Scientist: The target is a DUF86 domain-containing protein. Where does the nanobody sit on it?

Colleague: On a mostly helical surface formed by stretches near both ends of the chain. Nothing here is measured; structures and outcomes alike are computed predictions.

Scientist: The target sequence is: MDVERVKDKLSELQVYIAELNEDLPDAEDEYLEERLKRRACERTFQLACEDVLDICNLIIAGKGLGLPKDNRDAIQKLVDNKIISKKLGDRLENMVGFRNLLVHRYGKVDDSKAYHYLSEEISDLYEFAEIIGKLTFKE

The starting nanobody, numbered sequentially rather than by an antibody scheme, is: EVQLVESGGGLVQPGGSLTLSCAASGFTSRISAMAWYRQAPGKKRELVAFIFSFGLTYYMDSVKGRFTISRDNAKNSVYLQMNSLRAEDTAVYYCAAYSPGQRRPSWGQGTLVTVSS

This is the structural model for those sequences.
């Protein structure tokens, strides 16, 4: 496993989590009114998701778990190998689905649902980072 | 009830040192990360330092080499050793804690650090 690349991605993810906490308003109404904050949160979230997926792929390669077919499969491989729980895996798959909606958007994004997803996913990002960090830094 | 209690703030001369402490209680899950933020009058709150439960740290550029963050996982406590203090370090310093299952970090009430002659 390429420990230095995983460490670099975890450090980057940490910065994005901090930025999300700084930019995400405490109240939904504020989020709905503040277009610049919405765009910042959306972009920072996209970058955080990319780091999660990059970390998944680094672990898969380092542990020889087989080439994933897509992003969902990459997360599932970590679940199947008991690196993360099924519950966290399901939430991370939903997170990737939401990230794909933001990237490929051709209609209206439901900003109220986006606020609630972002609010919940910060916790998932911390949990993922902690699990991977314990796996990586104890080695 | 979740509580974060900061201590160690005060008045110090430029070039001096302070140690900030923060004790966390009332969390139902483990604390995966702890941080120090600061806010000077009229400025945006900014992340000063951050530490994961597994030891990875982050420092803002202006404090690297002067500040050291550490934590005691058994006590759910985080510390900030601040050396070579400068006038621009004057701010209210806030402790934050991140735990699985919470939507937002938990915050302390803050402790004032004043660096002045």
């Amino acid at each position: 496993m390429d420990v230095e690349r995983v460490k670099d991605k975890l450090s980057e993810l940490q910065v994005y989590i901090a930025e999300l906490n700084e930019d995400l308003p405490d109240a939904e109404d504020e989020y709905l009114e503040e277009r610049l904050k919405r765009r910042a949160c959306e972009r920072t979230f996209q970058l955080a998701c990319e780091d999660v997926l990059d970390i998944c792929n680094l672990i898969i390669a380092g542990k020889g778990l087989g080439l994933p077919k897509d992003n969902r499969d990459a997360i599932q491989k970590l679940v199947d190998n008991k690196i993360i729980s099924k519950k966290l895996g399901d939430r991370l798959e939903n997170m990737v689905g939401f990230r794909n909606l933001l990237v490929h958007r051709y209609g209206k994004v439901d900003d109220s649902k986006a606020y609630h997803y972002l609010s919940e996913e910060i916790s998932d990002l911390y949990e993922f980072a902690e699990i991977i960090g314990k796996l990586t830094f104890k080695e | 009830e979740v509580q974060l209690v900061e201590s160690g703030g005060g008045l110090v001369q430029p070039g001096g040192s302070l140690t900030l402490s923060c004790a966390a209680s009332g969390f139902t899950s483990r604390i995966s990360a702890m941080a120090w933020y600061r806010q000077a009058p009229g400025k945006k709150r900014e992340l000063v330092a951050f530490i994961f439960s597994f030891g990875l740290t982050y420092y803002m550029d202006s404090v690297k080499g002067r500040f050291t963050i550490s934590r005691d996982n058994a006590k759910n406590s985080v510390y900030l050793q601040m050396n070579s203090l400068r006038a621009e370090d004057t701010a209210v310093y806030y402790c934050a804690a991140y735990s699985p299952g919470q939507r937002r970090p938990s915050w302390g009430q803050g402790t004032l650090v004043t660096v002045s002659s």

Take residues as the nanobody's unless we call them the target's, and the parent as the best design so far. Is complex formation favoured or disfavoured by S32E/L56I?

Colleague: Disfavoured, in the prediction. S32 in CDR1 lies against target E130, and L56 in CDR2 against target L10. The mutant has no reliable placement. Glutamate beside E130 could be repelled, but neither edit is tested alone.

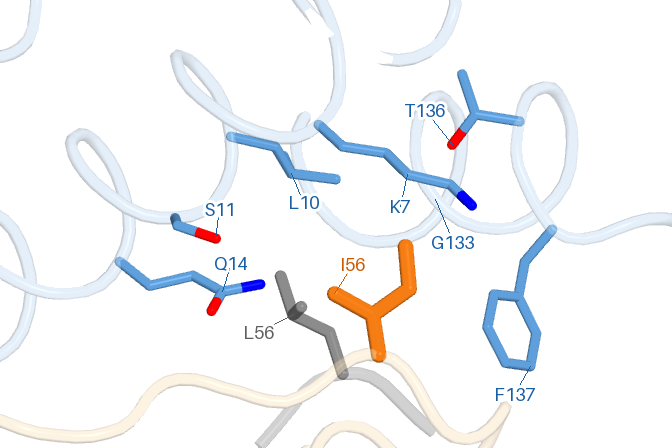
L56I near target L10 and Q14, with the old side chain gray, the new one orange and target residues blue. Each close-up shows one of several predicted models, with close polar atoms joined by dashes; the text goes by what most predictions agree on, which may be fewer bonds.

Scientist: Does S32L/R104F make the association less stable?

Colleague: No, it is predicted to be far more stable, and this becomes the parent. L32 reaches target Y126 and E127 as well as E130. In CDR3, R104 gives up a salt bridge to target D26 and hydrogen bonds to the nearby backbone, while F104 only grazes D26. Broader packing at 32 may outweigh those losses, though the credit can't be divided.

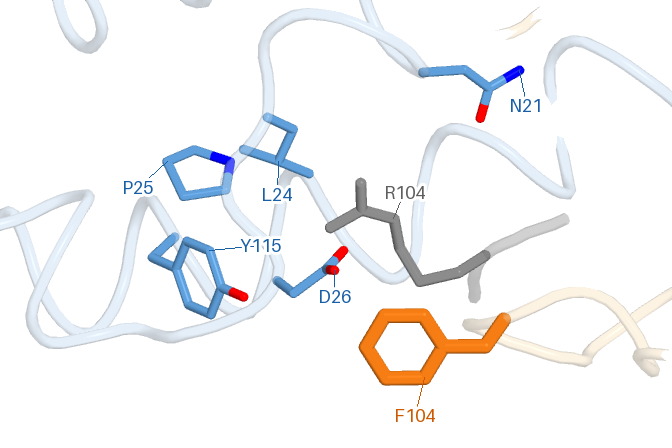
R104F beside target N21, L24, P25 and D26.

Scientist: Will the target be bound less tightly after R30Y/Y98G?

Colleague: Yes, far less tightly, as modelled. R30's salt bridge to target E130 gives way to a glancing tyrosine contact. Glycine at 98 removes the ring resting on target Y126, plausibly leaving a gap.

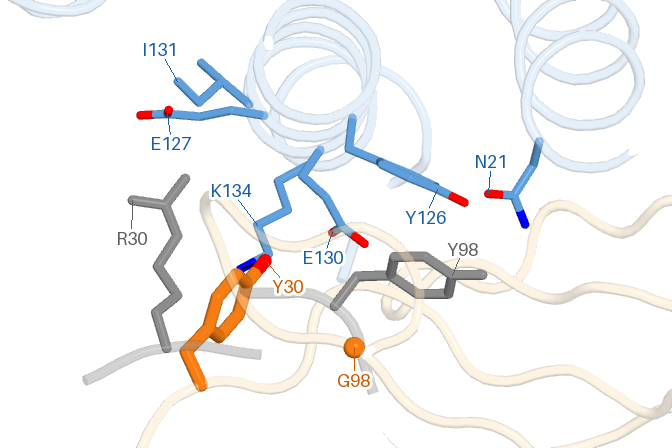
R30Y and Y98G with target Y126, E130 and K134.

Scientist: Should I expect Y98F/R103K to boost binding?

Colleague: No, expect a steep decline. F98 still meets target Y126. R103 hydrogen-bonds to and lies against target Y115 and S119, whereas lysine bonds to target H116 and keeps only the S119 packing. Losing arginine's broad polar head or tyrosine's hydroxyl could be responsible.

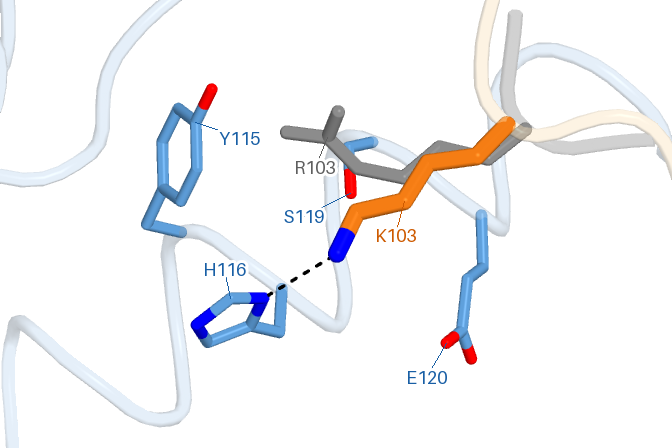
R103K with target Y115, H116 and S119.

Scientist: Does R30H/S53Y/T57D represent an improvement in binding?

Colleague: No, a large predicted regression. In the parent, R30 and S53 make polar contacts with target E130, and T57 has a backbone hydrogen bond with target Q14. The mutant's position is uncertain, so crowding by tyrosine in serine's small space is only a guess.

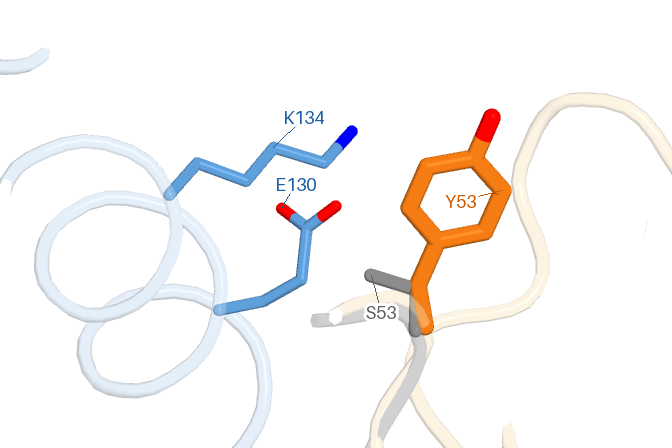
S53Y overlaid on the parent's pose, near target E130 and K134.

Scientist: Is complex formation favoured or disfavoured by L56Y/Y98V/P100H?

Colleague: Strongly disfavoured, by computation. The parent's L56 contacts target L10, Q14 and F137, Y98 meets target Y126, and P100 skims target S123 and E127. No dependable arrangement emerges for the mutant, so contacts can't identify the cause.

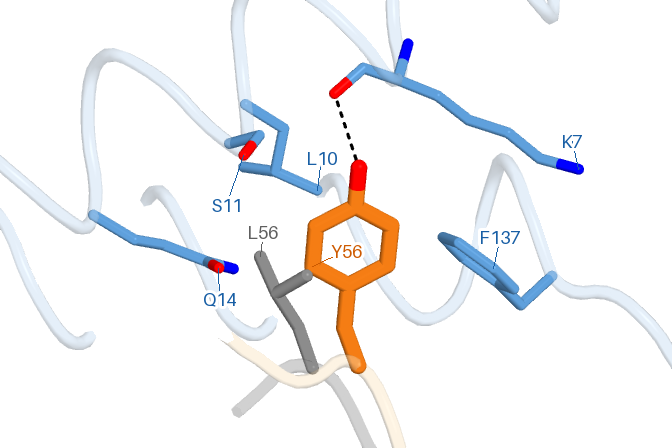
L56Y among target L10, Q14 and F137.

Scientist: Does L32S/Y98H/P100F make the association less stable?

Colleague: No, the modelled association is more stable, and all three edits carry forward. Serine at 32 returns to touching only target E130, and H98 keeps the contact with target Y126. F100 now lies across target E127, E130 and I131, a surface proline hardly reaches. Its ring may cover the isoleucine and the glutamates' carbon stems, offsetting the lost leucine. Elsewhere, Y37 and L47 gain contacts with target N21, while F52 and Y58 leave target Q14.

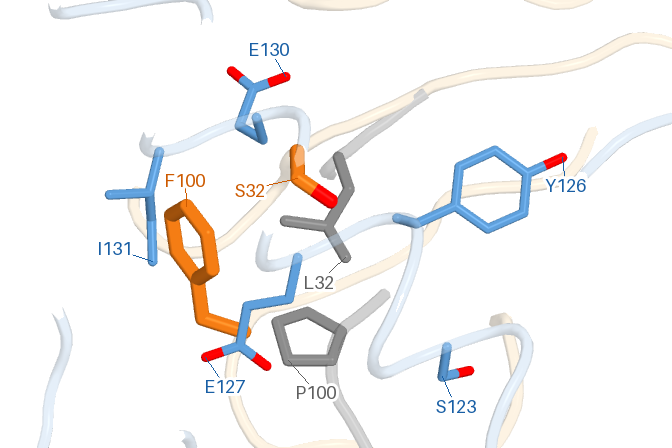
L32S and P100F with target Y126, E127, E130 and I131.

Scientist: Will the target be bound less tightly after A33K/H98A?

Colleague: Yes, the prediction is far looser binding. Lysine touches target Y126 as A33 does, but A98 has no lasting contact. As with glycine there, losing the ring may hurt, as may a long, charged side chain at 33.

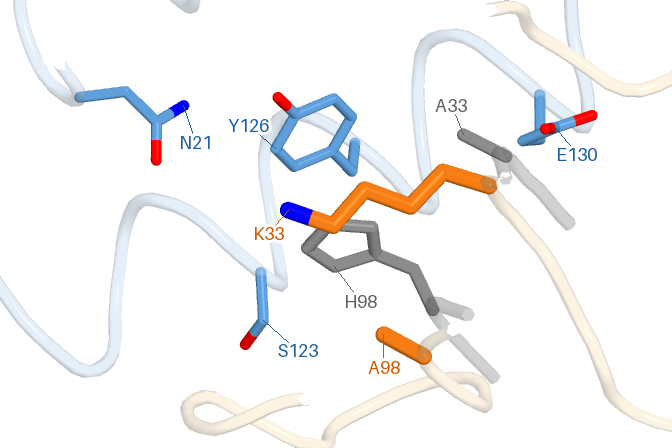
A33K and H98A around target Y126.

Scientist: Should I expect F52L/F100E to boost binding?

Colleague: No, expect a large drop. F52 covers target Y126, A129 and E130, and F100 covers the adjoining acidic patch. The mutant can't be placed with confidence, but removing both rings and adding negative charge probably suits this helix poorly.

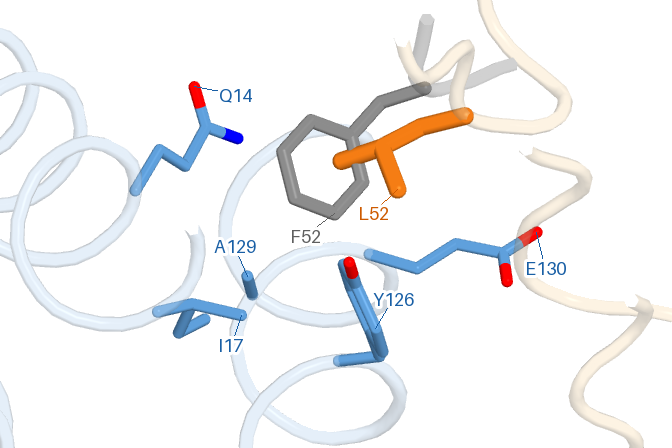
F52L facing target Y126, A129 and E130.

Scientist: Is L56F/F104A an improvement in binding?

Colleague: No, a major regression is predicted. Position 56 extends its reach from target Q14 to L10, S11 and F137 too. However, F104 rests on target S119 and E120 in this parent, and alanine merely brushes target S123. That loss may dominate, or the larger ring at 56 may fit badly despite touching more.

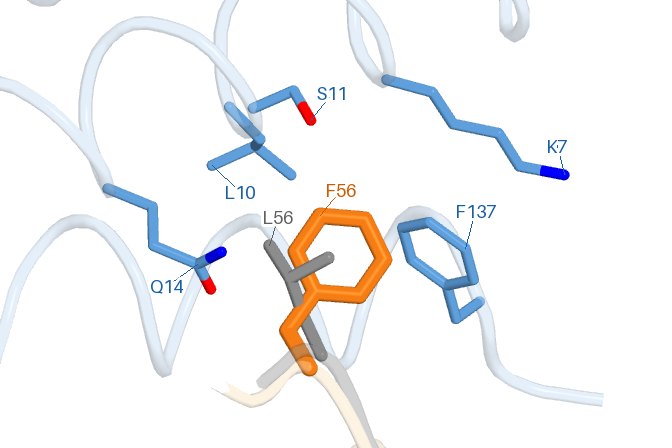
L56F with target L10, S11, Q14 and F137.

Scientist: Is complex formation favoured or disfavoured by S32K/A33R/R103Y?

Colleague: Heavily disfavoured in the model, with no trustworthy docking. Tyrosine can't reproduce R103's salt bridge to target E120. S32 and A33 sit against target E130 and Y126 respectively, where long cations may lack room despite the nearby acids.

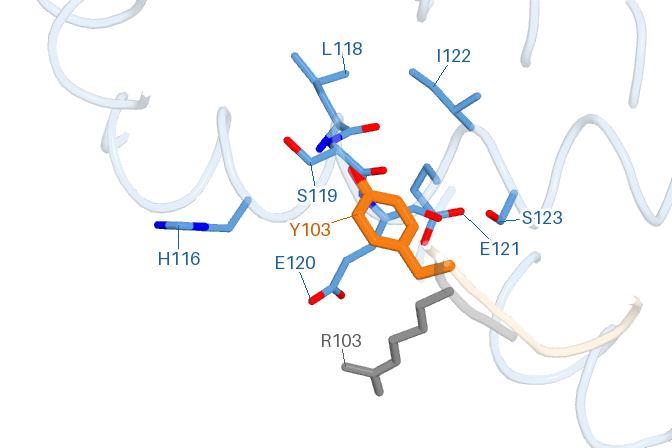
R103Y overlaid on the parent's pose, near target S119, E120 and S123.

Scientist: Does H98Y/F100E make the association less stable?

Colleague: Yes, its predicted stability falls. Y98 keeps the contact with target Y126 and adds target S123. E100 loses phenylalanine's contacts with target E130 and I131 and sits close to target E127, so lost packing and repulsion are the likelier causes.

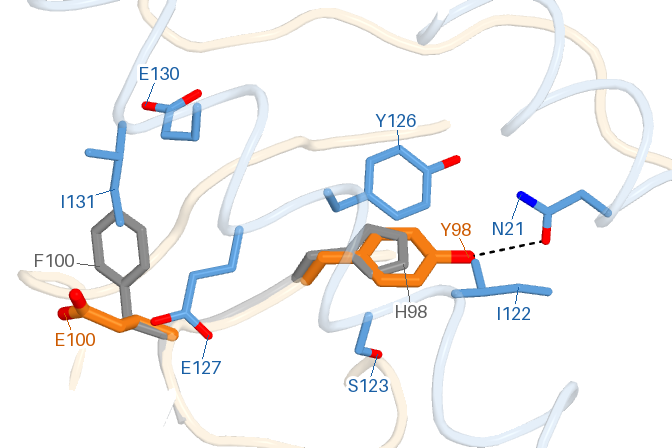
H98Y and F100E with target S123, Y126, E127 and I131.

Scientist: Will the target be bound less tightly after S53Y/F100I?

Colleague: Yes, much less tightly, by prediction, and the geometry is unresolved. Tyrosine may disrupt S53's hydrogen bonds with target E130, while branched isoleucine may not cover target E127, E130 and I131 as a flat ring does.

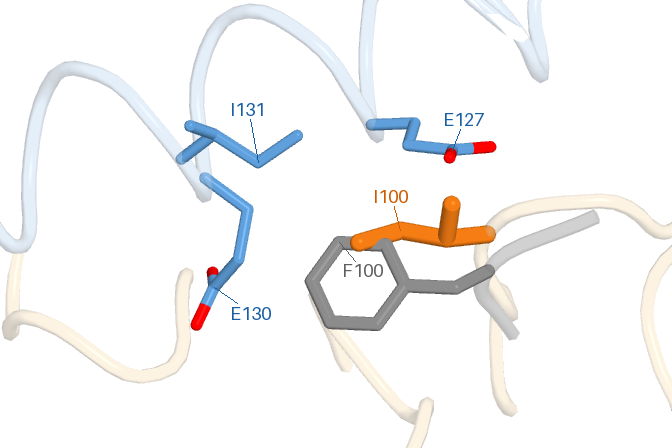
F100I overlaid on the parent's pose, beside target E127, E130 and I131.

Scientist: Should I expect F52L/H98Y/F100A to boost binding?

Colleague: No, expect a sharp decline. All three parent rings lean on the helix bearing target Y126 and E130, and the mutant finds no convincing position. No acid is added here, which suggests that lost aromatic packing can be costly in itself.

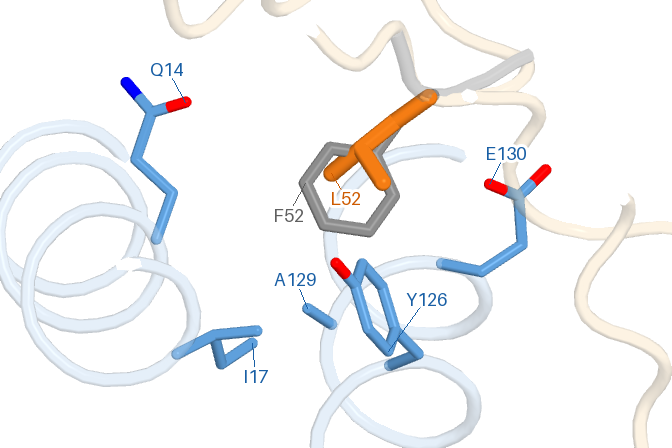
F52L overlaid on the parent's pose, near target Q14, Y126 and A129.

Scientist: Does H98Y/F100E/G101D improve binding?

Colleague: No, it is a computed regression. Y98 retains target Y126, but E100 again trades broad packing for a like charge beside target E127. G101's backbone hydrogen bond to that residue disappears, and aspartate finds no steady partner. H98Y/F100E declines without G101D too, so any added cost is unclear.

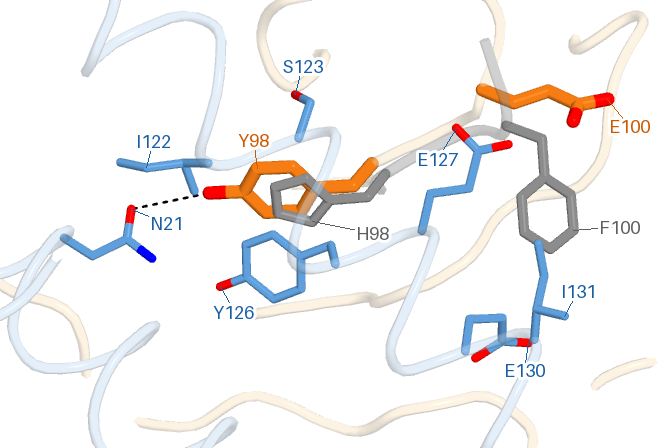
H98Y and F100E near target Y126, E127 and E130.

Scientist: Is complex formation favoured or disfavoured by F52I/F54R/T57G?

Colleague: Greatly disfavoured, according to the prediction. In the parent, F52 and F54 span the target helix from Y126 to F137, and T57 has its backbone bond with target Q14. The mutant's contacts can't be read reliably, but arginine seems ill suited to the nonpolar patch of target A129, G133 and F137.

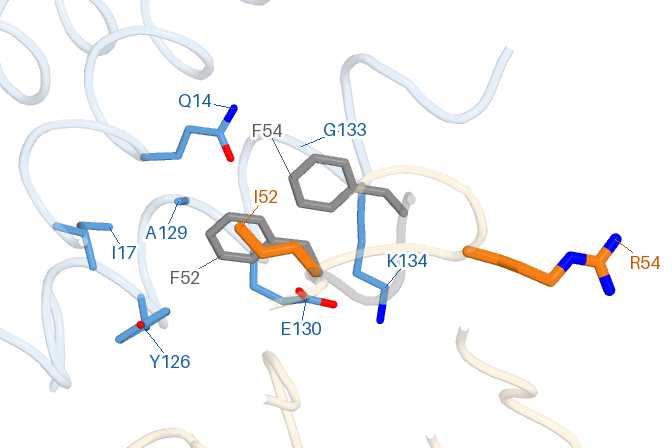
F52I and F54R overlaid on the parent's pose, with target Y126, A129, E130 and G133.

Scientist: Does R30P/T57A make the association less stable?

Colleague: No, it is predicted to be more stable, and both edits are kept. Neither arginine nor proline at 30 holds a steady target contact here. A57 loses the backbone bond with target Q14, but L56 gains one, and F52 and Y58 settle against that glutamine. CDR2 may be seated better; the contacts don't explain any contribution from proline.

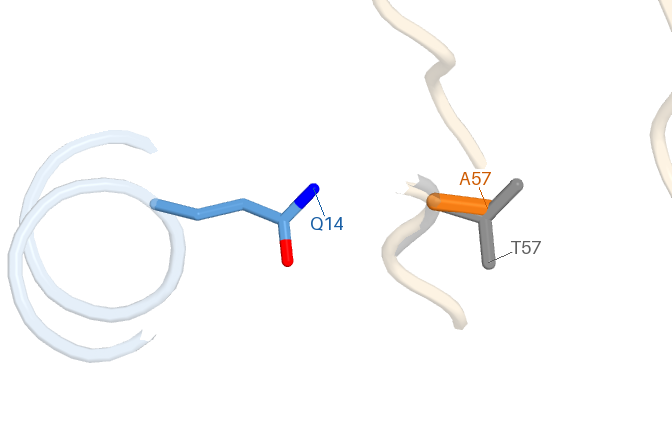
T57A beside target Q14.

Scientist: Which design is best overall?

Colleague: That one, predicted to bind far better than the start. It carries R30P/T57A/Y98H/P100F/R104F: EVQLVESGGGLVQPGGSLTLSCAASGFTSPISAMAWYRQAPGKKRELVAFIFSFGLAYYMDSVKGRFTISRDNAKNSVYLQMNSLRAEDTAVYYCAAHSFGQRFPSWGQGTLVTVSS

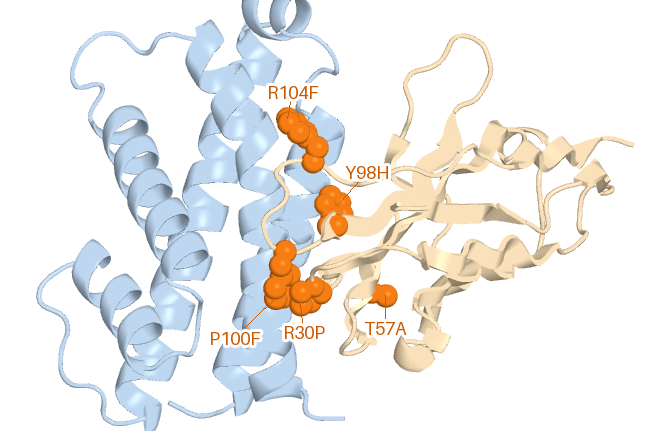
The final complex, with the target pale blue, the nanobody pale orange and side chains differing from the start as orange spheres.

Scientist: So what does this target want from a binder?

Colleague: The predictions favour rings along the target's helical surface: H98 on target Y126, F52 and F54 from there to target F137, F100 across target E127, E130 and I131, and F104 on target S119 and E120. F50, L56 and Y58 gather around target Q14. For polar contacts, they favour a small hydrogen-bonding serine at 53 for target E130 and arginine at 103 for target E120.

They argue against acids at 32 or 100, long cations at 33, tyrosine at 53, and stripping the rings from 52, 54, 98, 100 or 104. Every mutant combines edits, so these preferences for single positions remain inferences.